The target was a bacterial N-acetyltransferase of the RimJ/RimL family. Its binding site combined a helical region and neighboring loops with a set of strands, and presented aromatic, aliphatic and charged side chains. The binder was a 118-residue nanobody (VHH).

Target sequence: MRLRPYVHSRDFDAIKEWVADERTNAMWSANHAPFPMEKDAFSDFLTAMYDKHGDCPFVAVTDEGETVGFICTSINMESNEAMLAFVIVDPAQRGKGYGKEMIELTARYCFEILKAEAVQLNVFTVNERARKCYESAGFAERHTTPDAFPYGDELWGRCNMVKKNQ

Starting nanobody sequence: EVQLVESGGGVVQPGRSLRLSCAASGFTLSSYTMHWVRQAPGKGLEWIGNISIVGWTAYNPSLKSLVTISRDDSTNTLYLQMNSLRAEDTAIYYCARFNYFELELDYWGKGTLVTVSS

In silico complex, binder last:
């Protein structure tokens, strides 16, 4: 598996298929990303995330050349911590270890290339599969805020997870 | 200092429409994803929808045909348009600011009460 930069003309259709419903969009983006996903709207969204937050979009590609995942990284130059955001794996490719492999590879990129001292992320407590995936990739819970995000008639807790450069 | 002030609530008859306002100060409204949330008497919080920093909206599927969120960047004001009001829409309505890095609503208004009764 390798990471490469997201290429809008090449990769958009895959991301649209993966973010197939409103609940998935909420878990993936906290409804920050537009839904339904449209090509020009998503390009503007990614540009805004880069300009406002420094988020750099990547795709994960298997050794066979199949695009199986999407992830954004940013780095806080004051704390020297990288952040992972907008993490998703192709739902049809789940159960093959691609999520863990993508997260491990991205954390290594943050440590070795970006020289980050730690990598952090936020995940909703209702997203148990993602939390377990992050744990398997060496992330540990740092802080949980209950009732942080409303969705429908639900209230979702938010969990901050960290992997240190060791 | 960040402040959010909702207005436009009151008593309305069933079937009527109402527009709520949320005046923001201490920050630029269009730099944040903004949410509307409500709480009916004796119930928990219910998410209504949001508007992103690029102006796109997402809605609670159960409310999608009844509500519209918009903003006016020149007045730093967020709006909630509600149509075909029902008794079950009686609630306190809040606007809230989304914190991107913490994935949480960090600032809330005090709310405005909407009572739908005949």
């Amino acid at each position: 598996m390798r990471l490469r930069p997201y290429v809008h003309s090449r990769d958009f259709d895959a991301i649209k298929e993966w973010v197939a419903d409103e609940r998935t969009n909420a878990m993936w983006s906290a409804n920050h990303a537009p839904f339904p996903m449209e090509k020009d709207a998503f390009s503007d969204f990614l540009t805004a995330m880069y300009d406002k937050h420094g988020d750099c979009p990547f795709v994960a590609v298997t050794d066979e050349g199949e695009t199986v995942g999407f992830i954004c990284t940013s780095i806080n130059m004051e704390s020297n911590e990288a952040m992972l955001a907008f993490v998703i794996v192709d739902p049809a490719q789940r159960g093959k270890g691609y999520g863990k492999e993508m997260i491990e590879l991205t954390a290594r990129y943050c440590f070795e290339i970006l020289k980050a001292e730690a990598v952090q992320l936020n995940v909703f407590t209702v997203n148990e599969r993602a939390r377990k995936c992050y744990e398997s990739a060496g992330f540990a819970e740092r802080h949980t805020t209950p009732d942080a995000f409303p969705y429908g008639d639900e209230l979702w807790g938010r969990c901050n997870m960290v992997k240190k450069n060791q | 200092e960040v402040q959010l002030v909702e207005s436009g609530g009151g008593v309305v008859q069933p079937g009527r429409s109402l527009r709520l306002s949320c005046a923001a100060s201490g920050f630029t409204l269009s730099s944040y994803t903004m949410h509307w949330v409500r709480q009916a008497p004796g119930k928990g919080l219910e998410w209504i929808g949001n508007i992103s920093i690029v102006g796109w909206t997402a809605y609670n599927p159960s409310l999608k045909s009844l509500v519209t969120i918009s903003r006016d960047d020149s007045t730093n004001t967020l709006y909630l348009q509600m149509n075909s009001l029902r008794a079950e829409d009686t609630a306190i309505y809040y606007c809230a600011r989304f914190n991107y890095f913490e994935l949480e609503l960090d600032y809330w208004g005090k709310g405005t009460l909407v009572t739908v009764s005949s």

All structures and binding effects described here were predicted by computation, and none was measured. Residues are numbered sequentially along each chain rather than by an antibody scheme. Every mutation was made in the nanobody, and each variant was built on and compared with the running best, initially the starting sequence.

## Variant 1: Thr33→Ala

Thr33, in CDR1, formed a hydrogen bond with target His32. Its replacement by alanine was favored by the calculation and became the running best. Ala33 rested against the same histidine, while binder Ser31 lost a backbone hydrogen bond with target Lys52 and binder Ile53 lost contact with target Ala48. A small nonpolar group may have fitted better beside the histidine ring, although the contacts alone did not explain the gain.

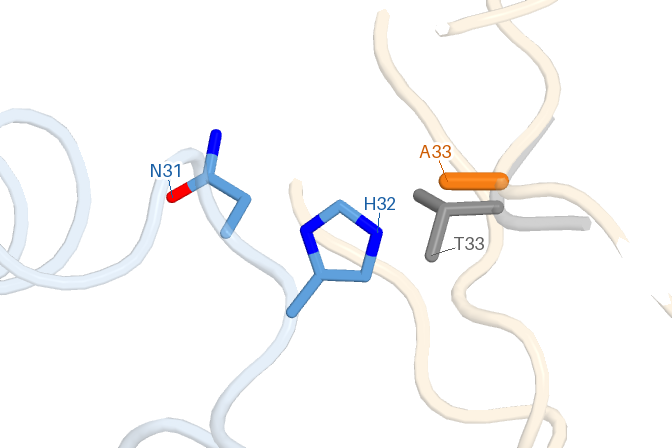
Thr33→Ala beside target Asn31 and His32, with the old side chain in gray, the new one in orange and target residues in blue. The close-ups each come from a single predicted structure, whose polar contacts are dashed; a bond that most other predictions lack is treated as absent in the text.

## Variant 2: Trp56→Phe/Phe101→His/Glu102→Arg

Trp56, in CDR2, lay against target Pro34, Ala41 and Phe45. In CDR3, Phe101 touched target His53 and Met83, and Glu102 formed a salt bridge with target Arg158. Together, the three mutations were predicted to destabilize the complex and were not retained. Backbone hydrogen bonds with target Asn122 and Arg158 survived, but Phe56 no longer reached Phe45, His101 lost both packing contacts, and the salt bridge disappeared. Smaller rings and charge repulsion could each have contributed.

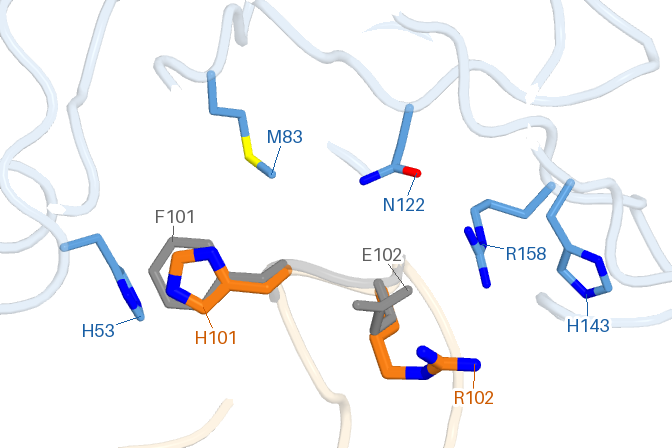
Phe101→His/Glu102→Arg with target His53, Met83, Asn122, His143 and Arg158.

## Variant 3: Asn50→Thr/Tyr100→Pro/Glu104→Asp

Asn50, in CDR2, was hydrogen-bonded to target Asn31. In CDR3, Tyr100 sat among target His32, Met49, His53 and Phe86 and hydrogen-bonded to Asp55, while Glu104 engaged target Thr145, Ala148 and Arg158. The calculation strongly disfavored this variant, leaving the running best unchanged. No reliable binding geometry emerged. Proline would remove the aromatic ring and constrain the loop, a plausible cause that could not be separated from the other mutations.

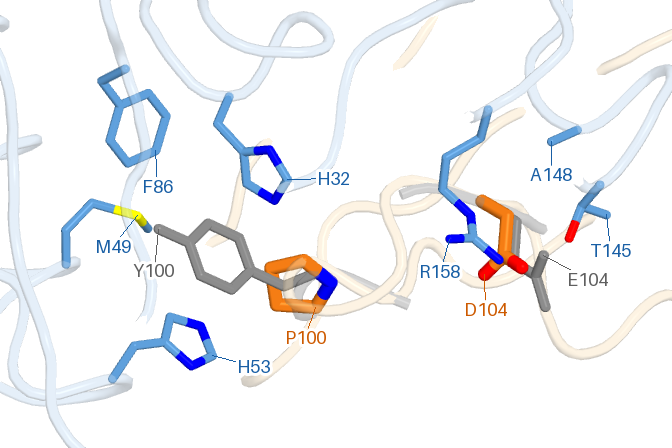
Tyr100→Pro/Glu104→Asp with target His32, Met49, His53, Phe86, Thr145, Ala148 and Arg158.

## Variant 4: Leu103→Ala

Leu103, in CDR3, contacted target Asn122, Phe124 and Arg158. Truncation to alanine left predicted stability essentially unchanged, and the running best kept leucine. Ala103 lost the contact with Phe124 but preserved the other two, suggesting that the larger side chain brought little net benefit.

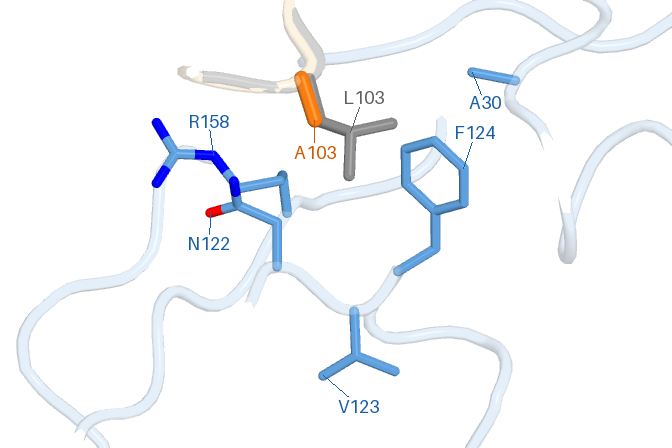
Leu103→Ala with target Ala30, Asn122, Val123, Phe124 and Arg158.

## Variant 5: Tyr100→Arg

Arginine replaced the CDR3 tyrosine that occupied the pocket formed by target His32, Met49, His53, Asp55 and Phe86. This mutation was disfavored by the calculation and set aside. Arg100 formed a salt bridge with Asp55 and still touched both histidines, but lost Met49 and Phe86. The new charge pair apparently could not compensate for the loss of an aromatic ring against those hydrophobic side chains.

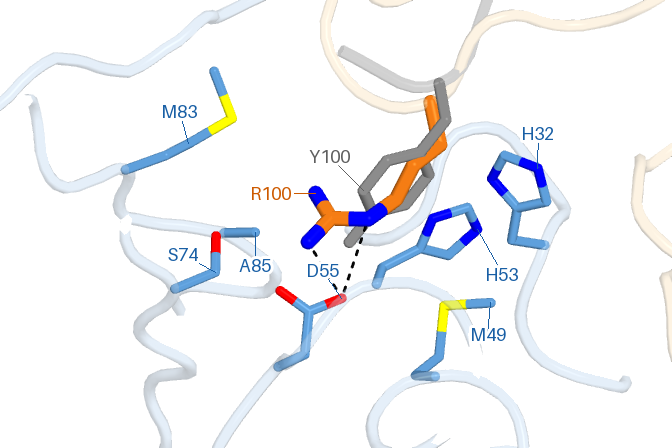
Tyr100→Arg among target residues including His32, Met49, His53 and Asp55.

## Variant 6: Ile53→Lys

Ile53, in CDR2, leaned against target Met49 and Lys52 in the helical region. Lysine at this position was predicted to destabilize the complex severely, so isoleucine stayed. The nanobody could not be placed with confidence. The mutation probably disrupted nonpolar packing while bringing a positive charge close to the target's own lysine.

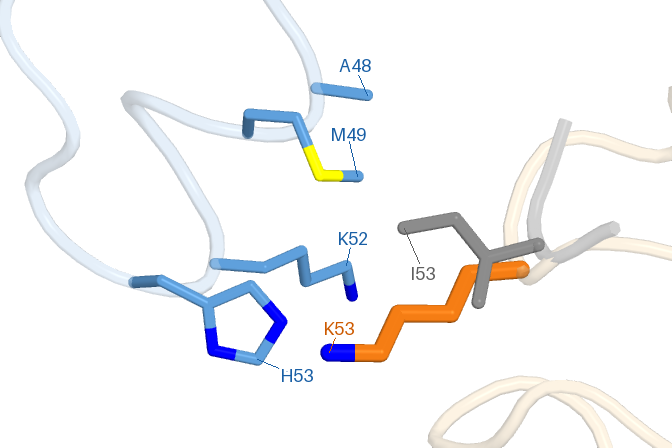
Ile53→Lys with target Ala48, Met49, Lys52 and His53.

## Variant 7: Ile53→Leu/Tyr100→Arg/Phe101→Tyr

These mutations affected adjoining contacts: Ile53 with target Met49 and Lys52, Tyr100 with its pocket, and Phe101 with target His53, Met83 and Asn122. The combination was strongly disfavored by the calculation and was discarded. There was no dependable model from which to read new contacts. Because Tyr100→Arg alone had been less damaging, one or both of the conservative mutations probably added to the penalty.

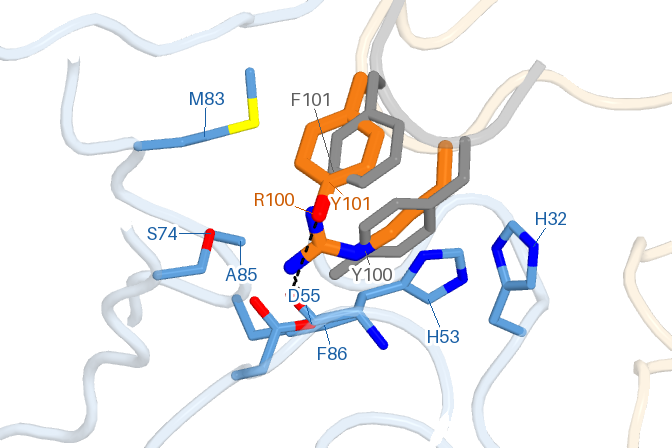
Tyr100→Arg/Phe101→Tyr near target residues including His32, His53, Asp55, Met83 and Phe86.

## Variant 8: Leu105→Ile

Leu105, in CDR3, shared a backbone-to-backbone hydrogen bond with target Ala148 and touched target Pro150. Isoleucine was predicted to stabilize the complex and joined Ala33 in the running best. Both interactions persisted; elsewhere, binder Glu104 gained packing against target Thr145, and binder Phe101 lost it with target Met83. Branching closer to the backbone may have adjusted the loop's fit, though these small shifts offered no clear explanation.

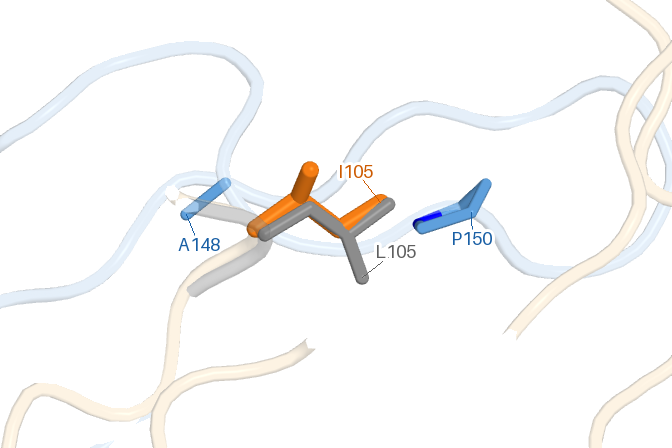
Leu105→Ile beside target Ala148 and Pro150.

## Variant 9: Glu104→Ala

Glu104, in CDR3, formed a salt bridge with target Arg158 and a hydrogen bond with target Thr145, and lay against both Thr145 and Ala148. The calculation favored alanine, which was carried forward. Only the Ala148 contact remained, so new interactions did not account for the result. Possibly the glutamate's polar bonds had not repaid the cost of desolvating and immobilizing a flexible, charged side chain.

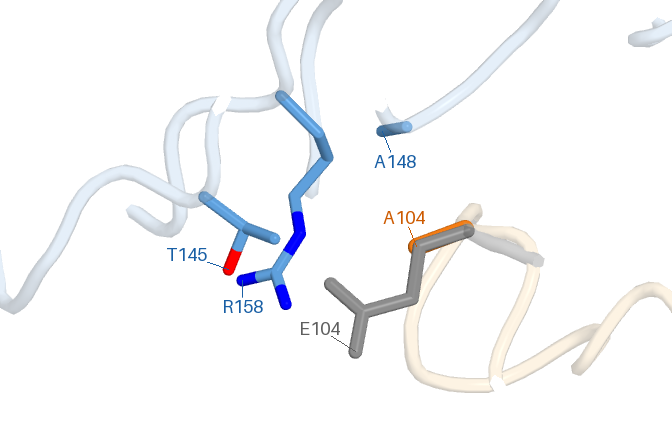
Glu104→Ala with target Thr145, Ala148 and Arg158.

## Variant 10: Ser31→Asp/Val54→Leu/Leu103→Ala

In the running best, Ser31 of CDR1 hydrogen-bonded to target Lys52, Val54 of CDR2 only grazed target Asp44 and Ala48, and Leu103 contacted target Asn122, Phe124 and Arg158. Predicted to stabilize the complex, all three mutations were adopted. Asp31 formed a salt bridge with Lys52, Leu54 settled against Asp44 and Ala48, and Ala103 touched only Asn122. Since Leu103→Ala had been neutral earlier, the gain plausibly arose along the target helix, but no single mutation could be credited.

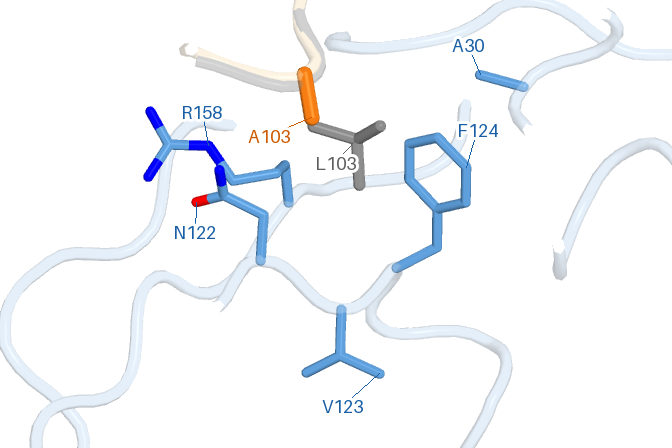
The Leu103→Ala component of this variant, with target Ala30, Asn122, Val123, Phe124 and Arg158.

## Variant 11: Ala103→Asp

Aspartate replaced the CDR3 alanine that now touched target Asn122. The calculation showed no clear preference, and alanine was retained. Asp103 kept that contact and added a hydrogen bond to the same residue, perhaps offset by the cost of desolvating its carboxylate. The similar results for leucine, alanine and aspartate suggested a permissive position.

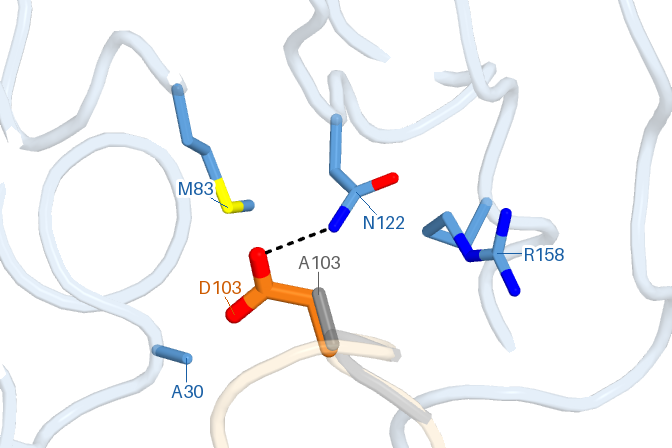
Ala103→Asp with target Ala30, Met83, Asn122 and Arg158.

## Variant 12: His35→Val

His35, in CDR1, rested against target Phe149 and Pro150. Valine was predicted to destabilize the complex and was not kept. It still touched Pro150 but no longer reached Phe149, which suggested that the longer, flat histidine side chain was useful for meeting the target's aromatic ring.

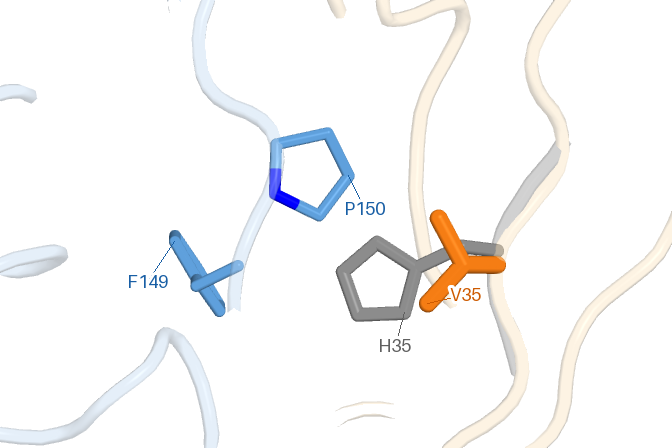
His35→Val beside target Phe149 and Pro150.

## Variant 13: Ser52→Asn

Ser52, in CDR2, made only marginal contact with target Asn31 and His32. Asparagine was neither favored nor disfavored by the calculation, so serine remained. Asn52 hydrogen-bonded to the backbone of both residues and packed against His32, while binder Leu54 gained contact with target Phe45. The added bonds may simply have replaced comparable ones with water.

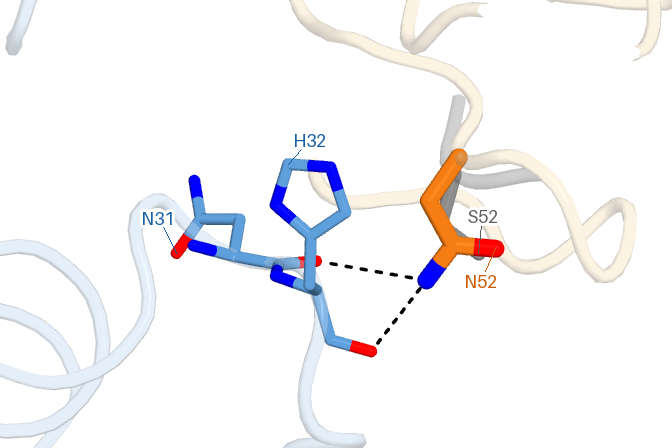
Ser52→Asn beside target Asn31 and His32.

## Variant 14: Tyr59→Phe

Tyr59, in CDR2, lay just within reach of target Glu22. Removing its hydroxyl group had no appreciable effect on predicted stability, and the running best stood. Phe59 was similarly peripheral, consistent with the hydroxyl contributing little to the interface.

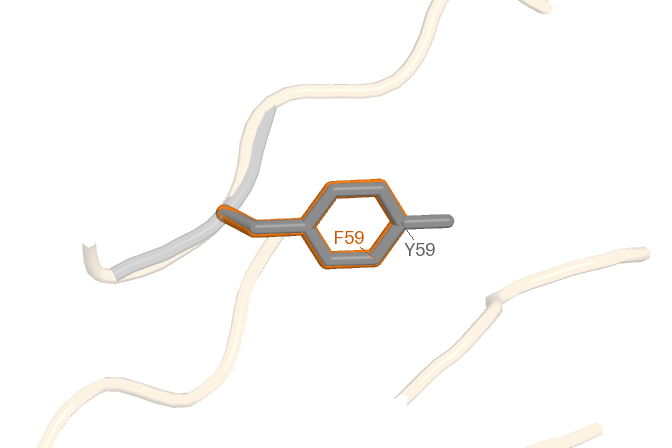
Tyr59→Phe, with no target residue near enough to be drawn.

## Variant 15: Asn99→Asp

Asn99, in CDR3, had no persistent contact with the target. The complex was predicted to be about as stable with aspartate, which was not carried forward. Asp99 likewise found no lasting partner on the target, which probably explained why the added charge mattered little.

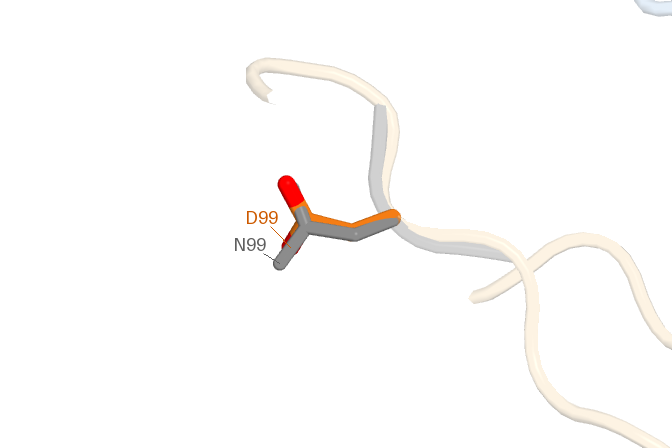
Asn99→Asp, with no target residue close enough to appear.

## The resulting design and its interface

The best design overall was variant 10, which carried Ser31→Asp/Thr33→Ala/Val54→Leu/Leu103→Ala/Glu104→Ala/Leu105→Ile. The calculation strongly favored it over the starting nanobody, and its interface was modelled with confidence.

Final nanobody sequence: EVQLVESGGGVVQPGRSLRLSCAASGFTLSDYAMHWVRQAPGKGLEWIGNISILGWTAYNPSLKSLVTISRDDSTNTLYLQMNSLRAEDTAIYYCARFNYFEAAIDYWGKGTLVTVSS

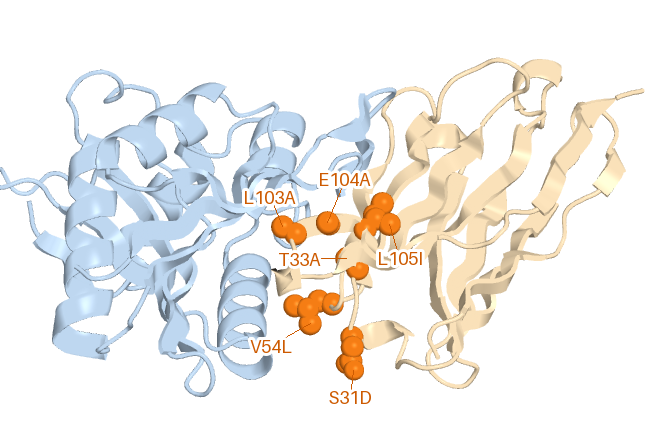
The final complex, with the target in pale blue, the nanobody in pale orange and side chains that differ from the start as orange spheres.

The predictions favored a binder that preserved its aromatic and nonpolar packing. Single mutations supported tyrosine at 100 in the pocket containing target Met49 and Phe86, isoleucine at 53 against target Met49 and Lys52, and histidine at 35 against target Phe149. Large aromatics at 56 and 101, and an acidic residue at 102 facing target Arg158, were supported only as a group. Framework residues Val37, Leu45 and Trp47 met the target between Pro150 and Leu155, and binder Lys64 paired with target Glu22, but these were never varied.

Around this core, the calculation preferred alanine at binder positions 33 and 104, isoleucine at 105 and, in combination, aspartate at 31 and leucine at 54. Positions 52, 59, 99 and 103 tolerated the substitutions tried. The predictions argued against positive charge at 53 or 100, against shortening His35 to valine and, less certainly, against proline at 100 or charge reversal at 102. An added hydrogen bond or salt bridge did not by itself ensure better predicted binding, particularly when it came at the expense of packing.